# Shaping a nanobody against a DUF5130 family protein

The target, a DUF5130 family protein from Actinomycetota, offers a surface made of a loop near its N-terminus, the helix that follows, a nearby strand and part of a second helix. A nanobody (VHH) covers this patch, chiefly with its CDR3 loop.

Target sequence: MLAGDSLTTDDVERIEVTVARERARCGVDFSVYVGALEQGRDTALALHAELGEAADDAVLVAVDPGARSTEIVTGAKARRWVDDRACALAALAMISSLSGGDLVGGICHGLTTLGDQARHPQALHTDQP

Starting nanobody: QVQLQESGGGLVQSGGSLRLSCAASRNIFIPNEMGWYRQAPGNQRELVASITSNGITDYVDSVKGRFTISRDIAENTVYLQMNSLNPEDTAVYYCKGTLRGSSVRVEYWGKGTQVTVSS

Predicted complex (target, then binder):
């Protein structure tokens, strides 16, 4: 069960298009990692912190294809728009697609679910209280 | 499905040289950054050298001046020239590729190749 599911350049571009679309829809900065998560969530937290000054505004979606696991890390400011429930729903959506062997589809489904659950969509923003 | 394949390992006497190669399959364009890592028994895997697609290199201090990383863009291959080898260089050497987009980071690992340096 080694991670034999490698992404091609085309696959990365498909994910990039989805990230851009969801950012345009909801105003949230998504970042995606595909690779080993050797210490699970601790590895995902470290990857999120590597975003530096951007980390607080970012949501990291981390996927380990070999372990068939996902971690979603929300920055402190991003949690205003993407809460723990949104992350749980997205993780569930991703696990369903990953179980069917569709890595790219799973990642994109998770991103779309996060965008759907976000409370401050940039493209639909009209009035503020 | 993309894989990285290392070759060129083997047994060499102290003071000798080896050249490792890592080839990526033709379904991946060259990753933004390629690197060599090594792992001796009972130890953590450590970075040895890295190279970007535009040729910027970096090395861990213990190999500076002895090892040289290079890449052949046309052959989609990265090399590690290892000179003045000593027994402490004995390890499994792994190739790693990193593909970075603006919002996506993908990491690939090879299967590893054994390097053994005898006294």
């Amino acid at each position: 069960m080694l991670a034999g599911d490698s992404l091609t350049t085309d696959d990365v571009e498909r994910i990039e298009v989805t990230v851009a679309r969801e950012r345009a829809r909801c105003g949230v900065d998504f970042s995606v990692y595909v690779g080993a998560l050797e210490q699970g969530r601790d590895t995902a937290l470290a990857l999120h912190a590597e975003l530096g000054e951007a980390a607080d505004d970012a949501v990291l979606v981390a996927v380990d294809p070999g372990a068939r696991s996902t971690e979603i890390v929300t920055g402190a400011k991003a949690r205003r728009w993407v809460d723990d429930r949104a992350c749980a729903l997205a993780a569930l959506a991703m696990i369903s697609s990953l179980s069917g062997g569709d890595l790219v589809g799973g990642i994109c489904h998770g991103l779309t679910t996060l965008g759907d659950q976000a409370r401050h969509p940039q493209a639909l923003h009209t009035d503020q209280p | 499905q993309v894989q990285l394949q290392e070759s060129g390992g083997g047994l060499v006497q102290s003071g000798g040289s080896l050249r490792l190669s890592c080839a990526a399959s033709r379904n991946i364009f060259i990753p933004n950054e390629m690197g060599w890592y090594r792992q001796a028994p009972g130890n953590q895997r450590e970075l040895v050298a890295s190279i970007t697609s535009n040729g910027i290199t970096d090395y861990v201090d213990s190999v500076k001046g002895r090892f040289t990383i290079s890449r052949d863009i046309a052959e989609n291959t990265v090399y590690l020239q290892m000179n003045s080898l000593n027994p402490e260089d004995t390890a499994v050497y792994y190739c790693k590729g990193t593909l970075r987009g603006s919002s996506v980071r993908v990491e690939y690992w090879g299967k590893g190749t054994q390097v053994t340096v005898s006294s």

All structures and binding outcomes here are computed predictions, not measurements. Numbering runs sequentially along each chain rather than by an antibody scheme. Each variant is made from, and compared with, the working design, meaning the best so far.

## CDR3 along the target's helix and strand

Problem: Binder Ser102 hydrogen-bonds to target Glu16, while binder Val104 nestles among target Val12, Ile15, Glu16 and Val32. What do Ser102Asn and Val104Asp do?

Solution: Predicted affinity is far lower, and no reliable pose emerges. A likely cause is the cost of burying a charged aspartate among nonpolar side chains and beside a glutamate.

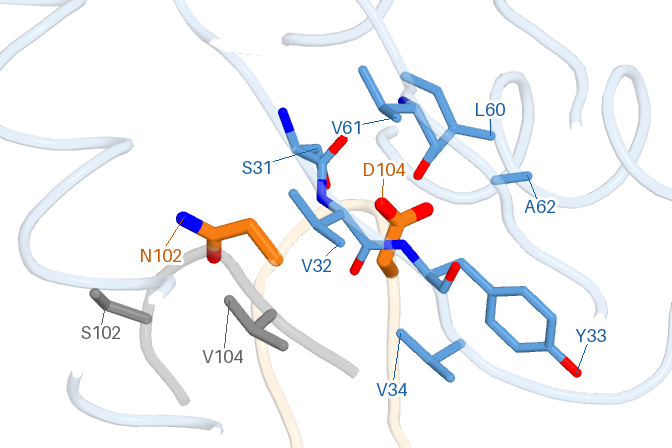
Val104Asp and Ser102Asn laid onto the earlier pose, with old side chains gray, new ones orange and target residues, including Val32, Tyr33 and Val34, blue. The close-ups each come from a single predicted structure, whose polar contacts are dashed; the discussion ignores those that don't recur across predictions.

Problem: Binder Glu107 contacts target Tyr33 and pairs backbones with target Val34; binder Tyr108 rests on target Ser6. How do Glu107Pro and Tyr108Glu fare?

Solution: The variant ranks lower. Pro107 lies against target Tyr33 and Gly35, and Glu108 hydrogen-bonds to Ser6. Proline has no amide hydrogen to donate, and its missing bond to Val34 may explain the drop.

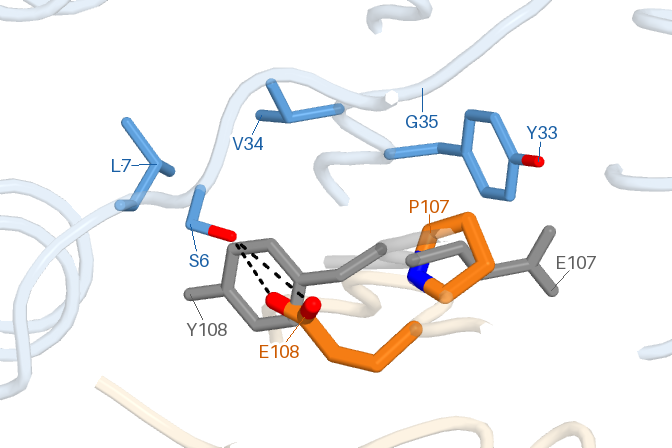
Glu107Pro and Tyr108Glu with target Ser6, Tyr33, Val34 and Gly35.

Problem: Binder Ile28, in CDR1, grazes target Leu7, and binder Val104 sits between helix and strand. What follows from Ile28Gln and Val104Asn?

Solution: The predicted effect is strongly negative, leaving the pose uncertain. Asparagine is neutral, so polarity alone may be unwelcome at 104, although Ile28Gln could contribute.

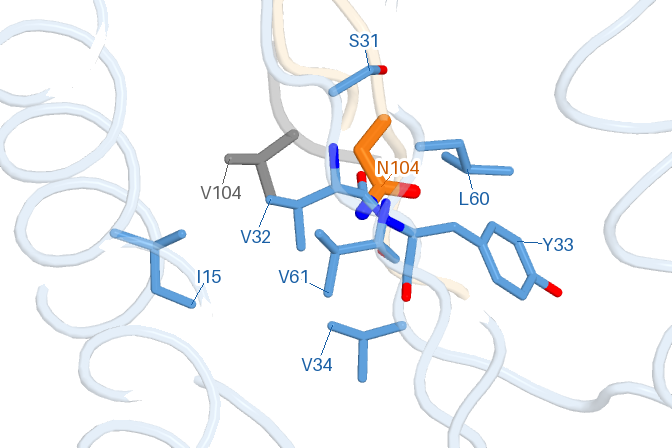
Val104Asn laid onto the earlier pose, with target Ile15, Val32 and Val34.

Problem: Binder Ser102 and Ser103 hydrogen-bond to target Glu16, and Ser103 also touches target Val19 and pairs backbones with target Val32. Do Ser102Gly and Ser103Thr matter?

Solution: Predicted affinity is about the same, and the working design stays. Gly102 loses the side-chain bond but keeps the backbone one; Thr103 retains its contacts and adds a backbone bond to target Ser31. The Ser102 hydroxyl looks dispensable.

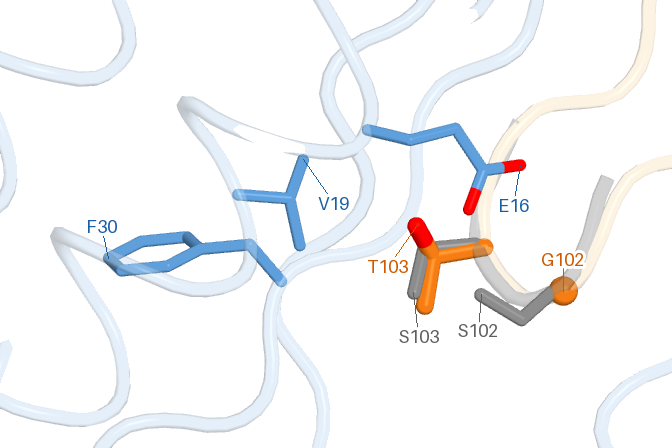
Ser103Thr and Ser102Gly with target Glu16, Val19 and Phe30.

Problem: Binder Asn27 brushes target Thr8 and Thr9. Binder Arg105 pairs backbones with target Val32 and Val34, leans on Tyr33 and forms a salt bridge with Glu50. What about Asn27Phe with Arg105Ser?

Solution: This pair comes out behind in the prediction. Phe27 finds no lasting contact, and Ser105 keeps only the backbone pairing. Losing arginine's reach may matter, but either change could be responsible.

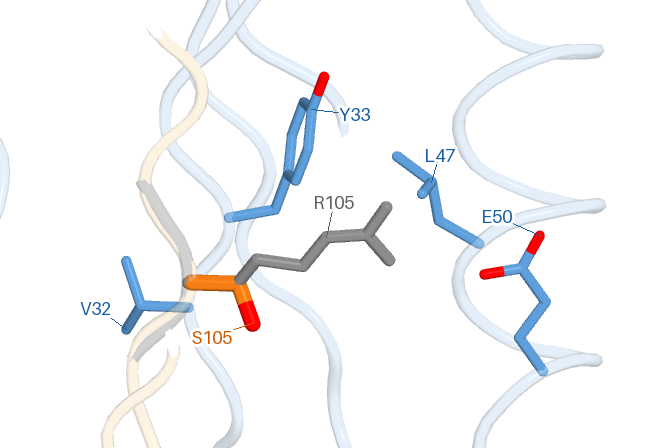
Arg105Ser with target Val32, Tyr33, Leu47 and Glu50.

## CDR1 and CDR3 at the target's loop and helix

Problem: Binder Ile28 only skims target Leu7, and binder Leu99 rests against target Val12. Where do Ile28Thr and Leu99Asn lead?

Solution: The ranking hardly moves, so neither is kept. Thr28 hydrogen-bonds to target Ser6, and binder Phe29 pairs backbones with Leu7. Meanwhile Asn99 leaves Val12, and the backbone of binder residues 102–104 releases target Glu16. Gains and losses may cancel.

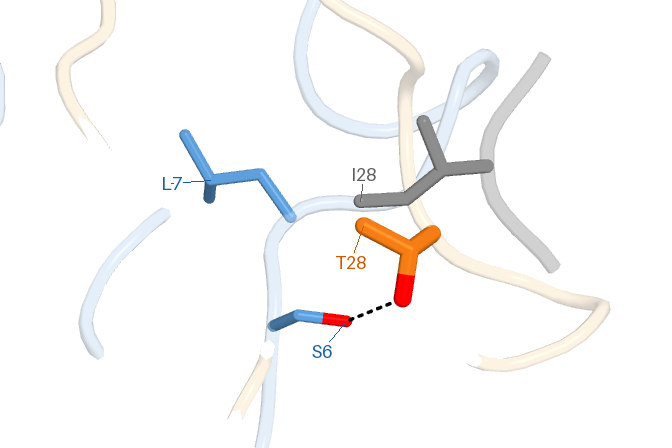
Ile28Thr with target Ser6 and Leu7.

Problem: Binder Phe29 scarcely reaches target Thr9, and binder Gly101 is just within reach of target Glu16. What happens with Phe29Pro and Gly101Ser?

Solution: Predicted affinity is higher, and this becomes the working design. Pro29 sits against target Thr8 and Thr9, Ser101 hydrogen-bonds to Glu16, and binder Gln3 meets target Ser6. Proline may steady CDR1 while the hydroxyl gives the glutamate another partner; their shares cannot be separated.

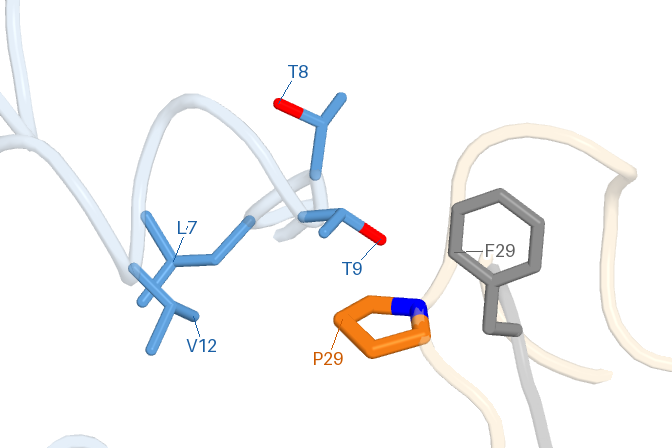
Phe29Pro with target Leu7, Thr8, Thr9 and Val12.

Problem: Binder Asn27 now rests on target Thr8, and binder Ser103 bonds to target Glu16 through both hydroxyl and backbone. How do Asn27Thr and Ser103Ala compare?

Solution: They come out about level in the prediction and are set aside. Thr27 makes backbone bonds with target Thr9, though binder Pro29 leaves Thr8. Ala103 keeps serine's backbone bonds and its contact with target Val19, suggesting that these matter more than the hydroxyl.

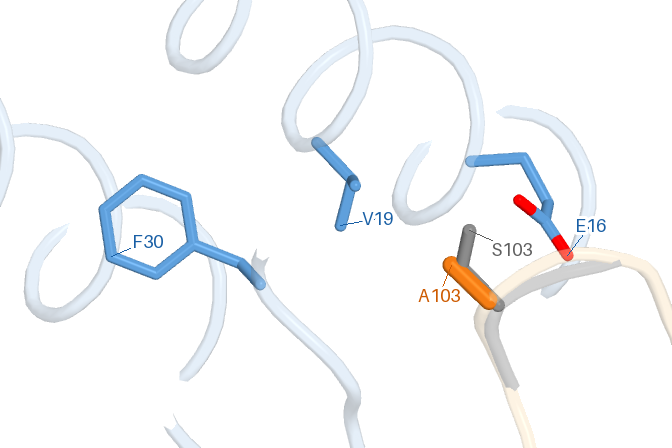
Ser103Ala with target Glu16, Val19 and Phe30.

Problem: Binder Pro29 lies against target Thr8 and Thr9, and binder Leu99 against target Val12. What do Pro29Thr and Leu99Met bring?

Solution: The predicted effect is roughly neutral, and the working design stands. Thr29 covers Thr8, Thr9 and Val12 and pairs backbones with target Leu7, while Met99 has no stable contact. Threonine seems a workable substitute here.

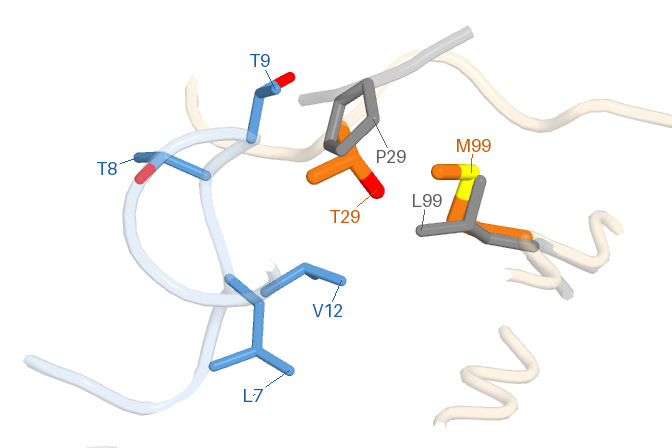
Pro29Thr and Leu99Met with target Leu7, Thr8, Thr9 and Val12.

Problem: Binder Thr57, in CDR2, has no regular target contact, whereas binder Leu99 touches target Val12. What comes of Thr57Ile and Leu99Ile?

Solution: The pair is predicted to boost binding and joins the working design. Neither isoleucine consistently touches the target, so contacts do not explain the gain. Their branched side chains might favor a suitable conformation of the nanobody itself.

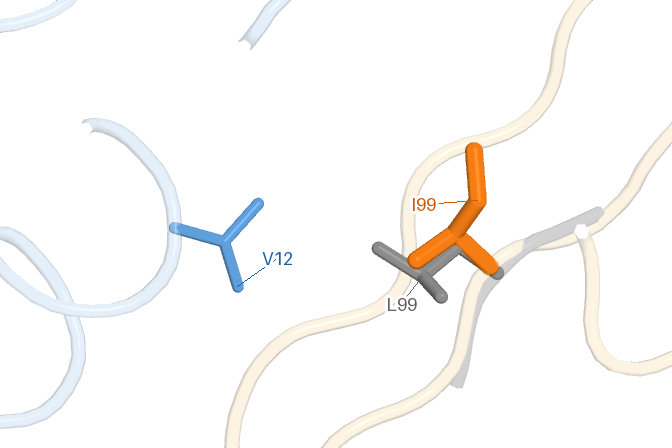
Leu99Ile with target Val12.

## The paired strand and its neighbors

Problem: Binder Ser102 bonds to target Glu16, and binder Arg105 reaches target Tyr33 and Glu50. What is the effect of Ser102Arg with Arg105Thr?

Solution: Predicted affinity barely shifts, and neither is adopted. Both positions keep their backbone bonds, and Thr105 still touches Tyr33. The salt bridge to Glu50 is gone, so it appears nonessential, unless Arg102 compensates.

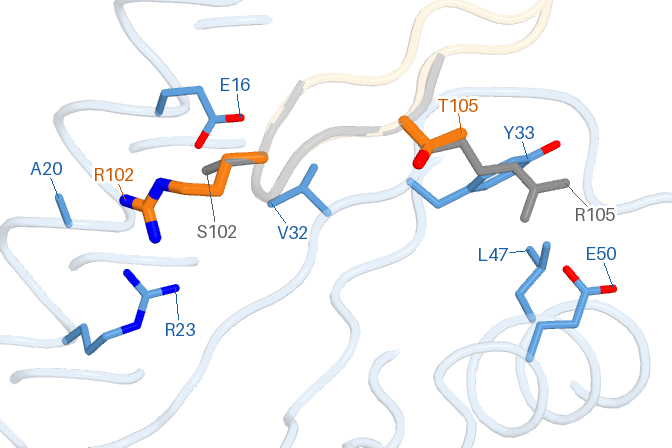
Arg105Thr and Ser102Arg with target Glu16, Arg23, Tyr33 and Glu50.

Problem: Binder Ile28 now contacts target Ser6, while binder Arg105 still spans target Tyr33 and Glu50. How about Ile28Leu with Arg105Tyr?

Solution: This variant ranks lower. Leu28 only brushes target Ser6 and Leu7. Tyr105 keeps the same contacts that threonine did, so the missing salt bridge is an incomplete explanation; the ring's bulk or the looser CDR1 contact may be involved.

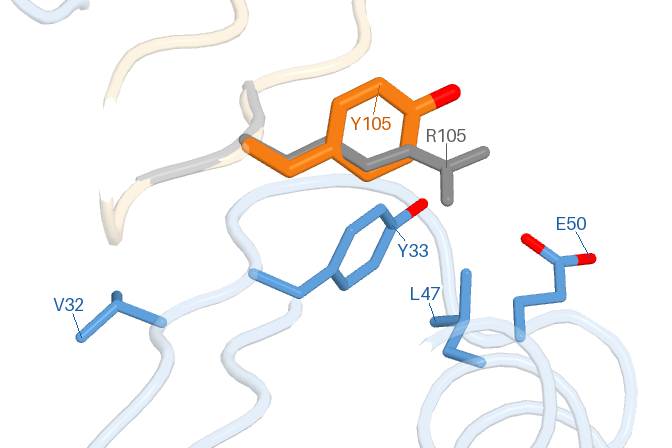
Arg105Tyr with target Val32, Tyr33, Leu47 and Glu50.

Problem: Binder Ser103 engages target Glu16, Val19 and Val32, and binder Glu107 both leans on and hydrogen-bonds to target Tyr33. What do Ser103Thr and Glu107Tyr do?

Solution: They come out far behind in the prediction. Tyr107 gains target Leu47 and Glu50 but loses the hydrogen bond to Tyr33. Thr103 releases Glu16, and binder Gln3 and Pro29 lose contacts too. Since Thr103 was tolerated alongside Gly102, suspicion falls on the bulky tyrosine, which may shift the binder.

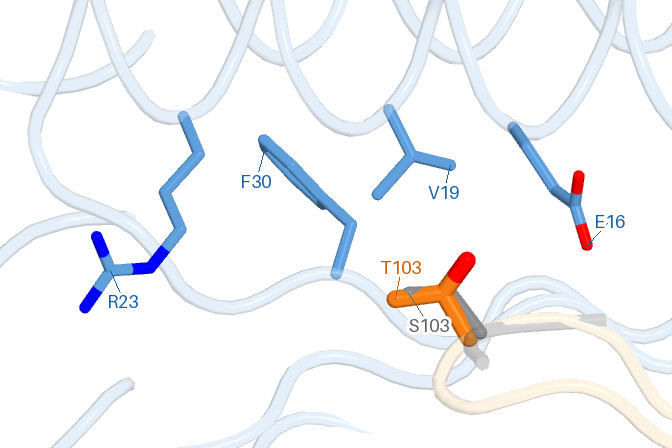
Ser103Thr with target Glu16, Val19, Arg23 and Phe30.

Problem: Binder Ser102 bonds to target Glu16, and binder Val104 fits against target Val12, Ile15 and Glu16. Where do Ser102Pro and Val104Asn land?

Solution: Predicted affinity is much lower, with no dependable pose. Proline may distort the loop, but a polar residue at 104 is the feature shared with the earlier variants that could not be placed.

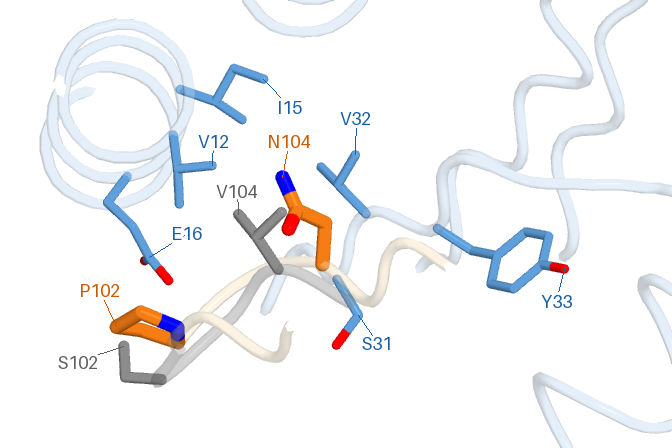
Val104Asn and Ser102Pro laid onto the earlier pose, with target Val12, Ile15, Glu16 and Val32.

## Around the target's first helix

Problem: Binder Pro29 touches target Thr8 and Thr9, and binder Ser101 bonds to target Glu16. What if Pro29Phe and Ser101Gly restore the starting residues?

Solution: The reversal is predicted to diminish binding. Both positions make only glancing contact, and binder Gln3 leaves target Ser6. This supports the value of Pro29 and Ser101 as a pair, again without separating them.

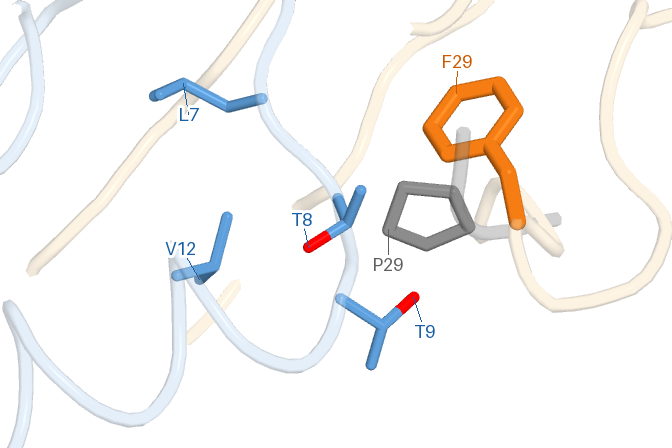
Pro29Phe with target Leu7, Thr8, Thr9 and Val12.

Problem: Neither binder Ser53, in CDR2, nor binder Thr98, in CDR3, stays in contact with the target. How do Ser53Lys and Thr98Ile fare?

Solution: The variant comes out ahead in the prediction and becomes the working design. Neither new side chain makes lasting target contact, although binder Gln3 gains a hydrogen bond to target Ser6. The effect is presumably indirect.

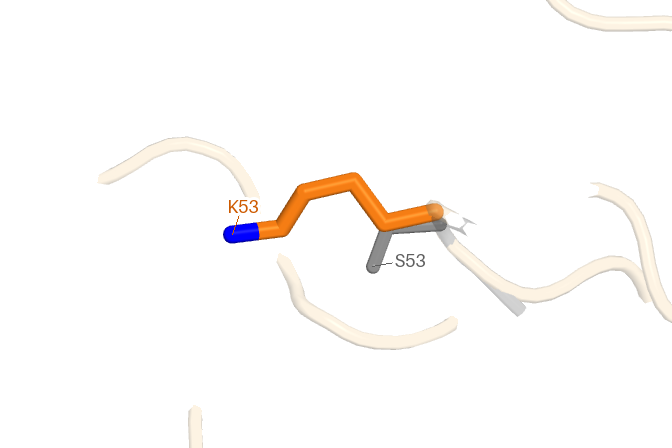
Ser53Lys, with no target residue near enough to be drawn.

Problem: Binder Pro29 still sits on target Thr8 and Thr9, with binder Ser101 bonded to target Glu16. What follows from Pro29Thr and Ser101Lys?

Solution: The predicted effect is negative. Thr29 hydrogen-bonds to Thr9, and Lys101 trades Glu16 for target Val12 and a salt bridge with target Glu13. Binder Ser102 and Val104 lose backbone bonds to Glu16, and binder Ser103 leaves target Val19. As Thr29 was tolerated earlier, lysine is the likelier cause.

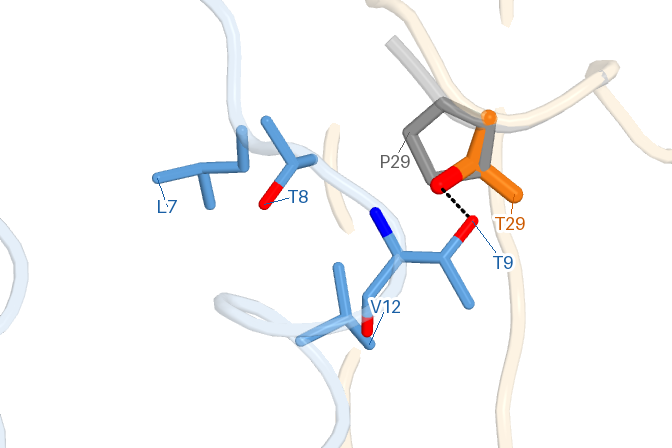
Pro29Thr with target Leu7, Thr8, Thr9 and Val12.

Problem: Binder Val104 contacts target Val12, Ile15 and Glu16, and binder Tyr108 hydrogen-bonds to the backbone of target Leu7. What happens with Val104Arg and Tyr108Glu?

Solution: The variant ranks far lower and cannot be placed with confidence. Arginine could in principle pair with Glu16, but is probably too long and polar for this site. Tyr108Glu may add to the loss.

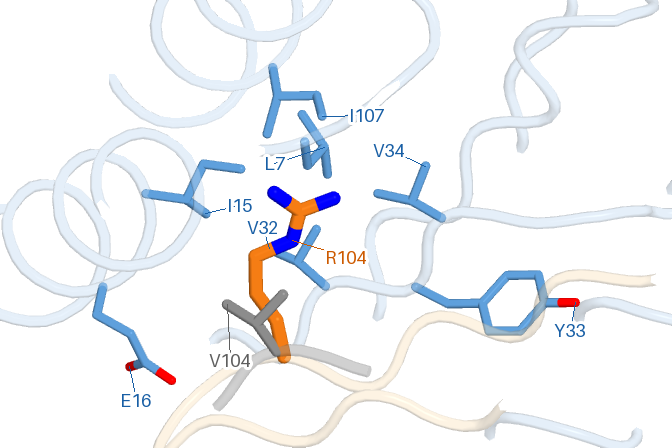
Val104Arg laid onto the earlier pose, with target Leu7, Ile15, Glu16 and Val32.

## The whole interface

The best design carries Phe29Pro, Ser53Lys, Thr57Ile, Thr98Ile, Leu99Ile and Gly101Ser. Its predicted affinity is far higher than the starting nanobody's, and its interface is modelled with confidence.

Final nanobody: QVQLQESGGGLVQSGGSLRLSCAASRNIPIPNEMGWYRQAPGNQRELVASITKNGIIDYVDSVKGRFTISRDIAENTVYLQMNSLNPEDTAVYYCKGIIRSSSVRVEYWGKGTQVTVSS

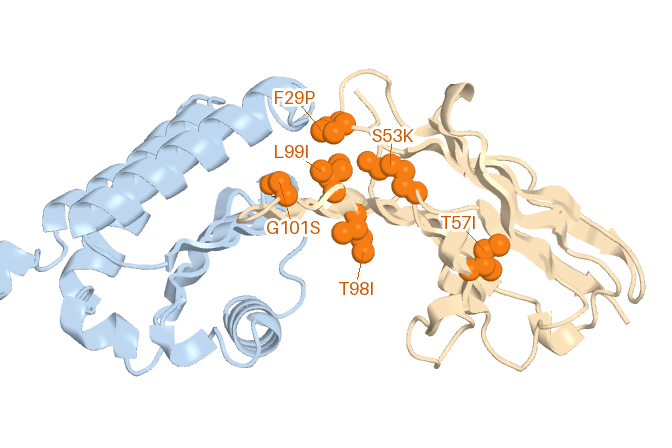
The final complex, with the target pale blue, the binder pale orange and side chains that differ from the start as orange spheres.

The predictions favor a CDR3 that pairs with the target's strand, with the backbone of binder residues 103, 105 and 107 bonded to target Val32 and Val34. At its center they favor compact, nonpolar Val104 against target Val12 and Ile15. Binder Val106, never varied, covers target Leu7 and Val34.

Around this core, they favor binder Ser101 toward target Glu16, together with binder Pro29 against target Thr8 and Thr9. On the binder, position 102 is fairly permissive, 103 accepts a small side chain, and 105 accepts arginine or threonine, while Glu107 and Tyr108 are best retained. Lys53 and isoleucines at 57, 98 and 99 accompany predicted gains without steady target contact.

Because changes came in pairs, the warnings are inferences. The predictions disfavor proline or tyrosine at binder position 107, serine or tyrosine at 105, lysine at 101 and, above all, a polar or charged side chain at 104.